Side-chain edits in a minibinder against a YdhG-like domain-containing protein

The target is a YdhG-like domain-containing protein from Actinomycetota, or possibly one domain of it: MMTVDQYLDGAPEPQRSTLIRLRATLREILPDATEGISYGVPAFLVEGTPIAGYAYLKDSCTYYPHSGSVLPGLAAELESYQWSKGALRFPIDQPLPRALLARLVEARLRL

The starting design is a minibinder of 73 residues: QDMTYEEYDRRVEQFDNAAREYFAERGLEVTDFMVIEPAENFFIIVYIVAGRNFSISHEDFARFFGEYVRRFR

Predicted starting complex, target first:
Amino acid sequence: MMTVDQYLDGAPEPQRSTLIRLRATLREILPDATEGISYGVPAFLVEGTPIAGYAYLKDSCTYYPHSGSVLPGLAAELESYQWSKGALRFPIDQPLPRALLARLVEARLRL
Amino acid sequence: QDMTYEEYDRRVEQFDNAAREYFAERGLEVTDFMVIEPAENFFIIVYIVAGRNFSISHEDFARFFGEYVRRFR
């Protein structure tokens, strides 16, 4: 089983550095969560439930709220991003801002 | 990107309808779902069904839900 560290070590730059920064921010927001691989990509888990996931692709990074309702509920804050109800894409060299990440996580935790 | 989010949403909706029908015929309700792309153009659909996750790749979807997809064409 791949670890989160192994996943990130395999990522090209700038995605690797961007996701390491995102991970650090998520650790601050979810200090008691565990980390693992869920559905082939890193996730922060609370009591075994994925709360916040992320991934890299060639030309984008993605945040996964592990819900079909979190992103539509925050649509007004997502106007500058490409997203579907379960996936939020962000640039390979610009992690999601901390304030937005906090709102995404808070919305997911209320479910 | 190989696909616009409009095309992505259409594909997800097709999976959602077929999967919902499959579970409904078995007395189970899909209450949520999410789609994860762990590699370029490889998707995993995760359904929340009676409090448990059921996941399937899009490549396996046609094989597993093929009868239901054909019913909706």

The site on the target combines strand residues V41, Y64, S84 and R89 with loop residues Y39, G40, L57, K58, H66 to S69, K85 and G86. In the starting design, the binder's first strand sets D32 against target G68, M34 against target H66, and I36 against target Y39 and Y64. The following loop meets target G40, L57 and K58, the second and third strands gather around target Y39, and the first helix reaches target R89.

Every structure and effect reported here comes from a model's prediction of the interface, not from measurement. Each candidate edits the incumbent, meaning the best binder so far, and is compared with it.

Candidate 1. P38F ranks far worse. Binder P38 sits in the loop after the first strand and rests on target G40, whereas the phenylalanine variant cannot be placed reliably. Glycine allows a close approach to the backbone, so a large ring may not fit, and the loop may also miss proline's rigidity.

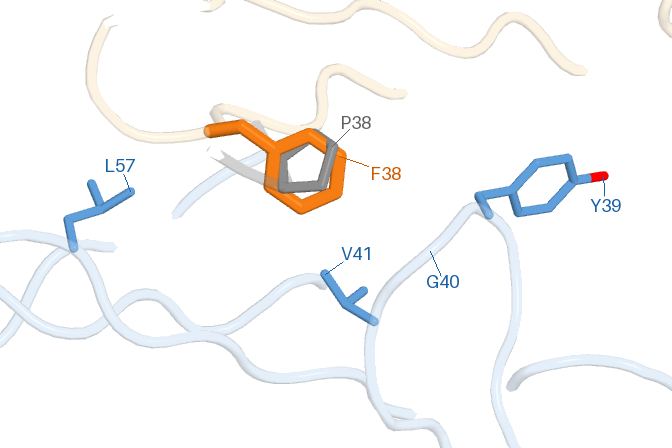
P38F is shown near target Y39, G40, V41 and L57, with the old side chain in gray, the new one in orange and target residues in blue. Dashes in these pictures mark polar contacts in a single prediction; the description keeps to bonds found in a majority of the models.

Candidate 2. N53T is predicted to bind much more tightly and is carried forward. On the third strand, asparagine hydrogen-bonds to target Y39, while threonine only grazes it. Elsewhere, binder D16 gains a salt bridge to target K85 and binder D32 a hydrogen bond to target S67, although binder R20 now lies near the like charge of K85. Binder Y5 loses its hydrogen bond to target R89, and binder F33 leaves target K85. Threonine suits strands and may let the whole interface settle differently.

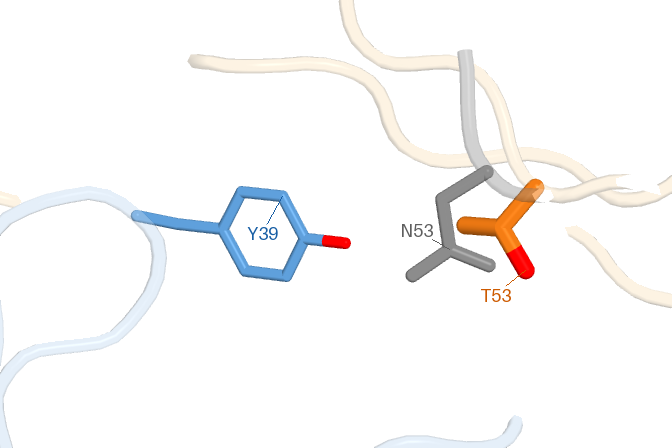
N53T is shown beside target Y39.

Candidate 3. D32I+A39V is strongly disfavored by the calculation. Binder D32 hydrogen-bonds to target S67 and the backbone of G68; isoleucine loses both bonds, and its backbone bonds to target K85 instead. Binder loop position 39 only brushes target L57 with either side chain. The lost polar contacts are the likelier cause, though the two edits are not separated.

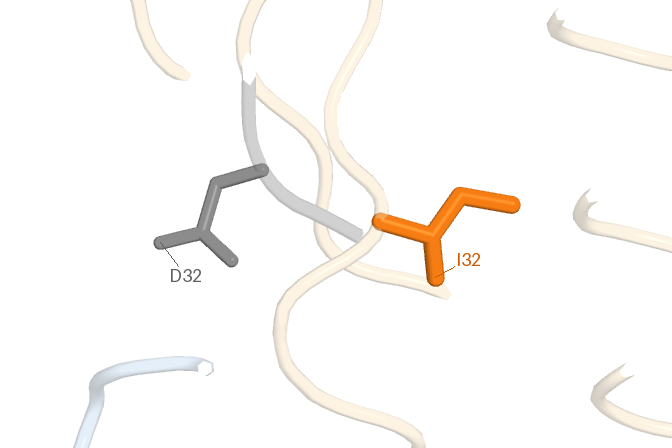
D32I is shown with the old binder laid onto the new pose and no target residue near enough to draw.

Candidate 4. D32R has a large negative predicted effect. Arginine gives up the hydrogen bonds to target S67 and G68 and brings a positive charge close to target K85, which loses its salt bridge with binder D16. Repulsion probably adds to the cost of the missing bonds.

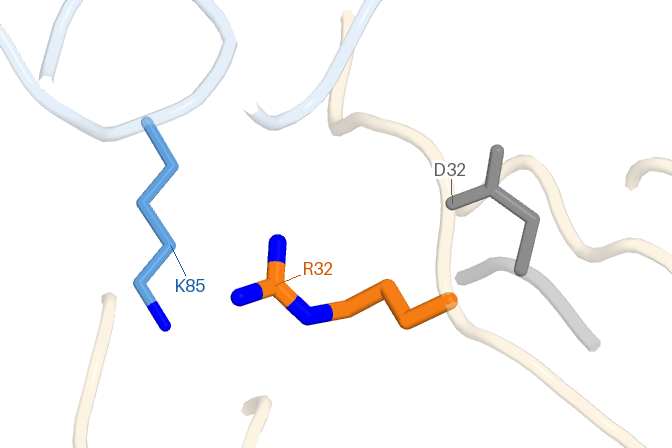
D32R appears near target K85, with the old binder superimposed on the new pose.

Candidate 5. P38I is predicted to bind far more weakly. The fit of proline against target G40 again gives way to an uncertain placement. Since an aromatic and a branched side chain fare alike, this loop seems to need proline's compact, constrained shape more than added hydrophobic surface.

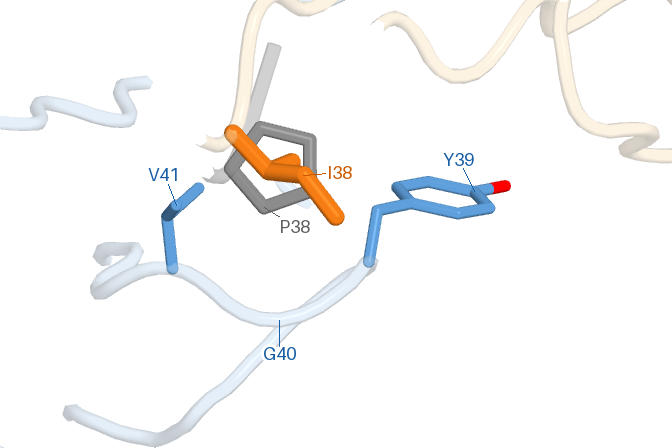
P38I is shown with target Y39, G40 and V41.

Candidate 6. D16K is predicted to be strongly deleterious. Reversing this charge on the first helix removes the salt bridge to target K85, and lysine finds no lasting partner. The hydrogen bond from binder D32 to target S67 also disappears, suggesting that the salt bridge helps position the strand as well.

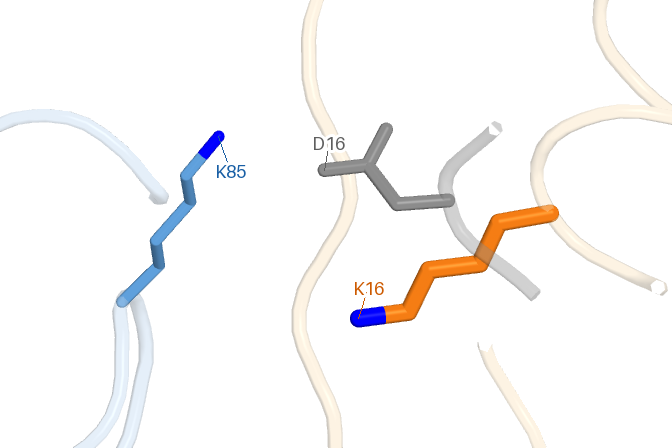
D16K is shown with target K85.

Candidate 7. D32A ranks far below the incumbent. Alanine cannot replace the hydrogen bonds to target S67 and G68, and binder M34 also loses contact with S67. Because even a small, uncharged replacement is costly, the loss of aspartate's own interactions is the simplest explanation for the results at this position.

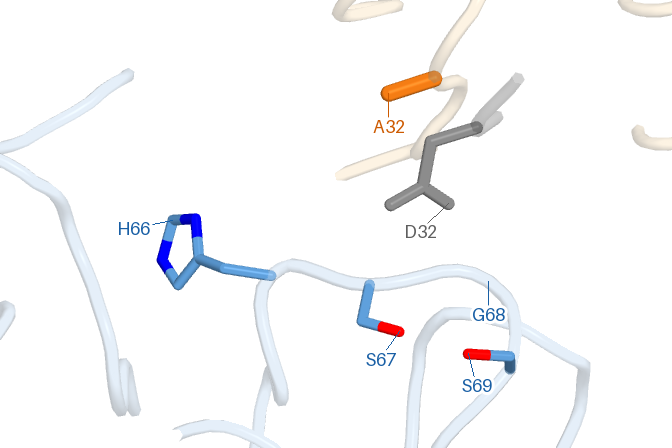
D32A appears beside target H66, S67, G68 and S69.

Candidate 8. For I36N, the predicted effect is large and negative. Isoleucine on the first strand lies against target Y39 and Y64. Asparagine still touches both and adds a hydrogen bond to the backbone of Y39. That bond apparently fails to repay the cost of taking a polar amide out of water and setting it among aromatic rings.

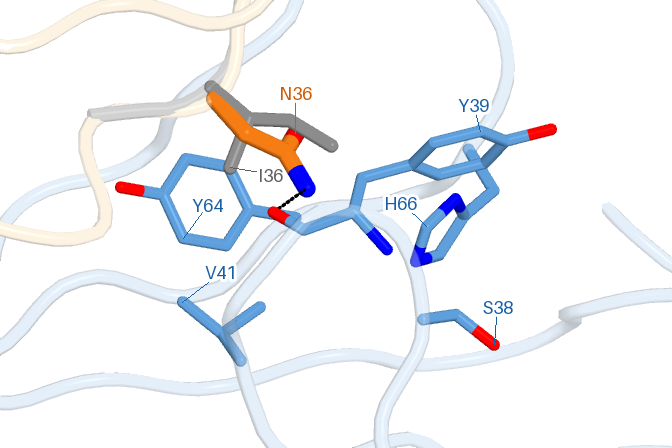
I36N is shown among target S38, Y39, V41, Y64 and H66.

Candidate 9. I36V+E40K ranks worse. Valine keeps the contacts with target Y39 and Y64 and adds V41. In the binder's loop, E40 leans on target L57 and hydrogen-bonds to the backbone of target K58, whereas lysine loses that bond and scarcely reaches L57. The contacts point toward E40K, but a cost from the smaller valine cannot be excluded.

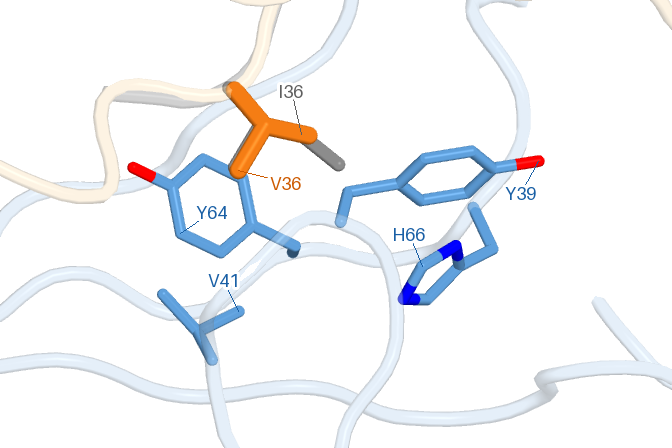
I36V is shown with target Y39, V41, Y64 and H66.

Candidate 10. Y5N is predicted to be neutral, so the incumbent stays. Tyrosine, early in the first helix, rests against target Q82 and R89, and asparagine hydrogen-bonds to the same pair. Either the two kinds of contact are of similar value or this position contributes little.

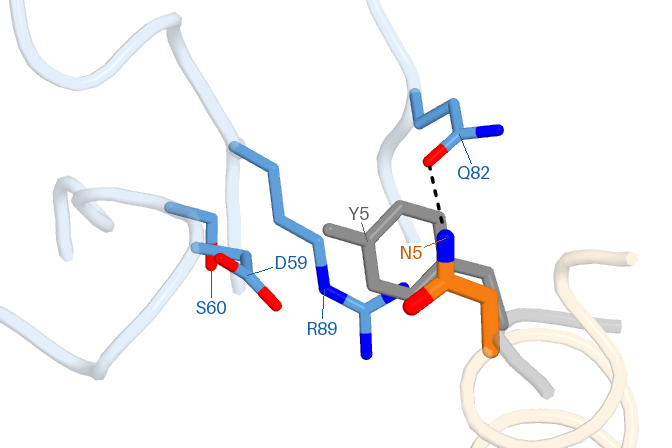
Y5N appears with target D59, S60, Q82 and R89.

Candidate 11. E37N leaves the ranking about the same and is not kept. This binder loop residue loses its contact with target L57 but retains the hydrogen bond from its backbone to target Y64. A main-chain bond needs no particular side chain, which may explain the tolerance.

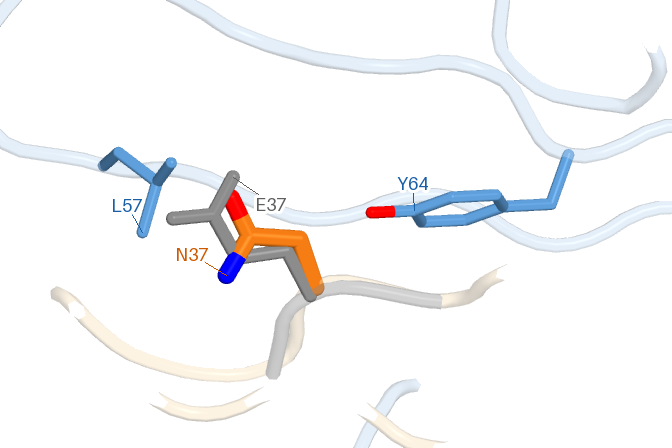
E37N is shown with target L57 and Y64.

Candidate 12. The calculation neither favors nor disfavors Y8W, and the incumbent stands. On the first helix, tyrosine touches target R89, while tryptophan lies against target S84 and A87. Binder Y5 also loses contact with R89. The larger ring seems to trade one patch for another without net gain.

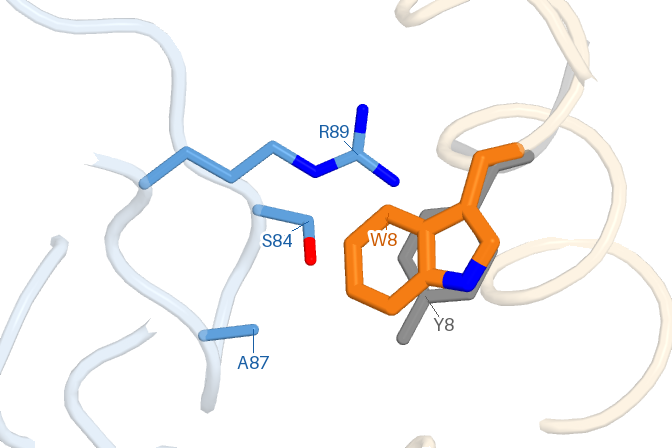
Y8W is shown near target S84, A87 and R89.

Candidate 13. M34F+E37R ranks better and becomes the incumbent. On the first strand, phenylalanine lies against target H66 and S67, as methionine does. Arginine likewise preserves glutamate's contact with target L57 and the backbone hydrogen bond to target Y64. An aromatic ring may fit the histidine better, but the partners are unchanged and neither edit can be credited alone.

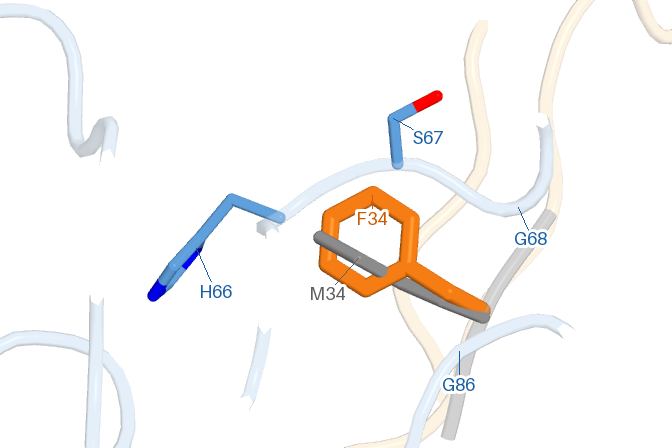
M34F appears with target H66, S67, G68 and G86.

Candidate 14. D9Q+D32Q is predicted to bind more weakly. On the first helix, binder position 9 exchanges a salt bridge with target R89 for a hydrogen bond to the backbone of target W83. Glutamine at binder position 32 keeps the bond to target G68 but loses S67. Each edit removes a carboxylate that has a partner, so either could be responsible.

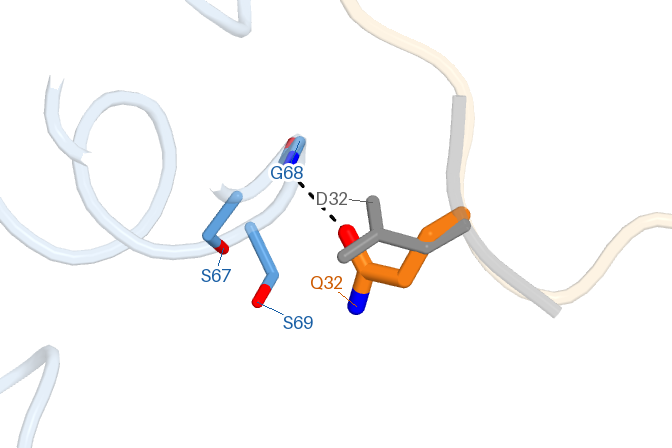
D32Q is shown beside target S67, G68 and S69.

Candidate 15. D16E ranks level with the incumbent and is not adopted. Glutamate maintains the salt bridge to target K85. Taken with D16K, this suggests that the negative charge matters more than side-chain length, perhaps because the target's lysine is flexible.

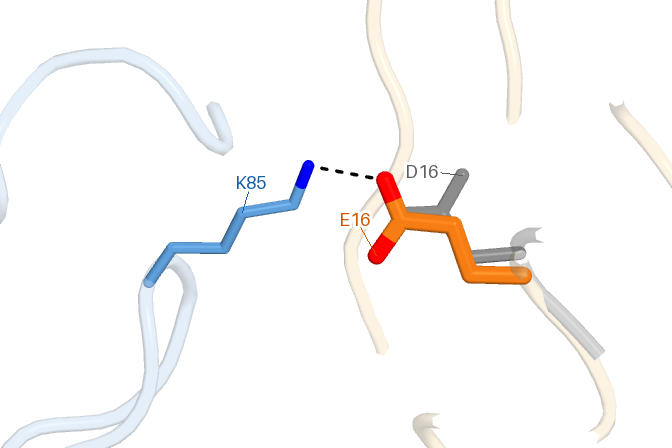
D16E is shown with target K85.

Candidate 16. Y5E has essentially no predicted effect, and tyrosine stays. In the current incumbent, binder Y5 hydrogen-bonds to target S60 and touches target R89. Glutamate keeps only the contact with R89, without forming a salt bridge. As with Y5N, the position appears permissive.

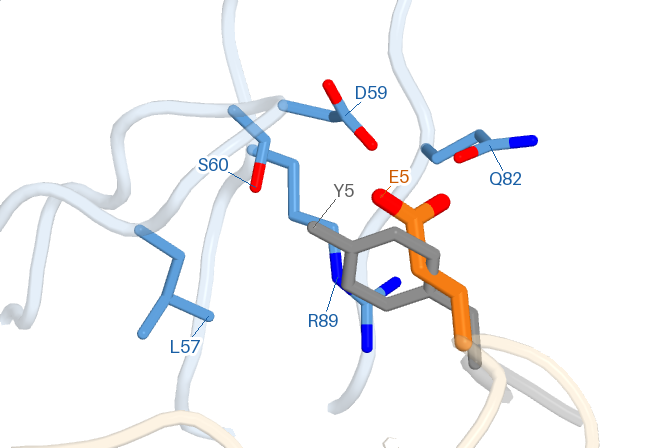
Y5E appears with target L57, D59, S60, Q82 and R89.

Candidate 17. V35A is predicted to be beneficial and is carried forward. Either side chain at this first-strand position makes only glancing contact with target Y64 and G86, so the contacts do not explain the gain. The smaller residue might subtly change how the strand sits.

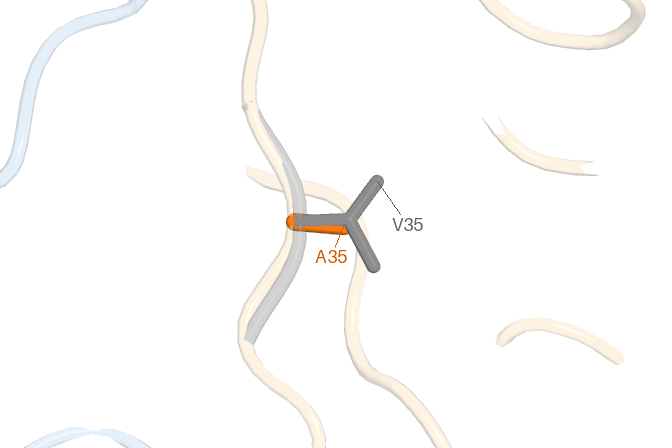
V35A is shown with no target residue close enough to draw.

Candidate 18. Y8F+R73Q ranks about the same, leaving the incumbent in place. Binder Y8 has no persistent target contact at this stage, and phenylalanine just skims target A87. Neither residue at the binder's C-terminal position 73 engages the target steadily. New hydrogen bonds from binder D9 to target S84 and from the backbone of binder F33 to target K85 bring no evident advantage.

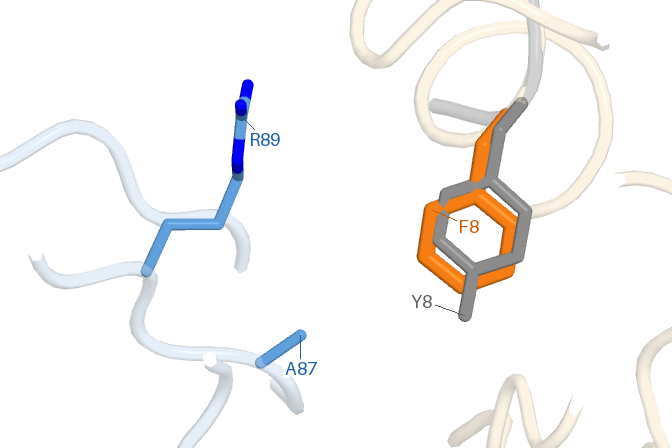
Y8F is shown near target A87 and R89.

The best design overall is candidate 17, which carries M34F+V35A+E37R+N53T. It ranks far better than the start, and its interface is predicted with confidence. Its sequence is: QDMTYEEYDRRVEQFDNAAREYFAERGLEVTDFFAIRPAENFFIIVYIVAGRTFSISHEDFARFFGEYVRRFR

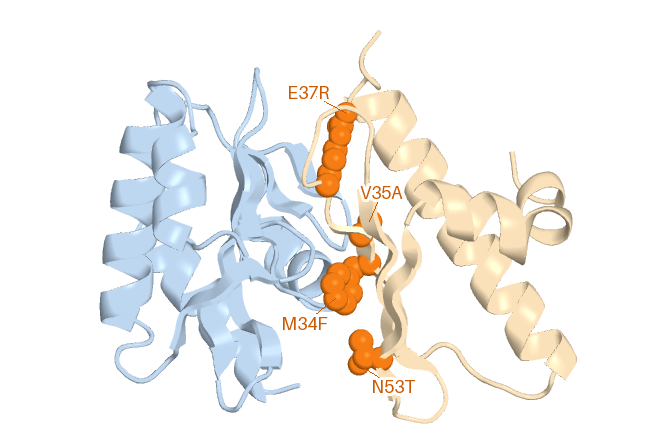
The whole final complex is shown with the target in pale blue, the binder in pale orange and the side chains that differ from the start as orange spheres.

Against this target, the predictions favor a nonpolar strand surface supported by acidic anchors. Binder position 36 calls for a hydrophobic side chain such as isoleucine against target Y39, V41 and Y64, and position 38 for proline against target G40. Binder I44, V46 and S55 complete the packing around target Y39. The clearest polar preferences are aspartate at binder position 32, for target S67 and G68, and either acid at position 16, for target K85. Binder D9 and E40 are also worth retaining, though their evidence comes from paired edits.

The calculation further favors threonine at binder position 53, alanine at 35, and F34 together with R37, while positions 5 and 8 tolerate the replacements tried. It disfavors bulky hydrophobic substitutes for binder P38, a polar amide at 36, the loss of D32, and new positive charges facing target K85.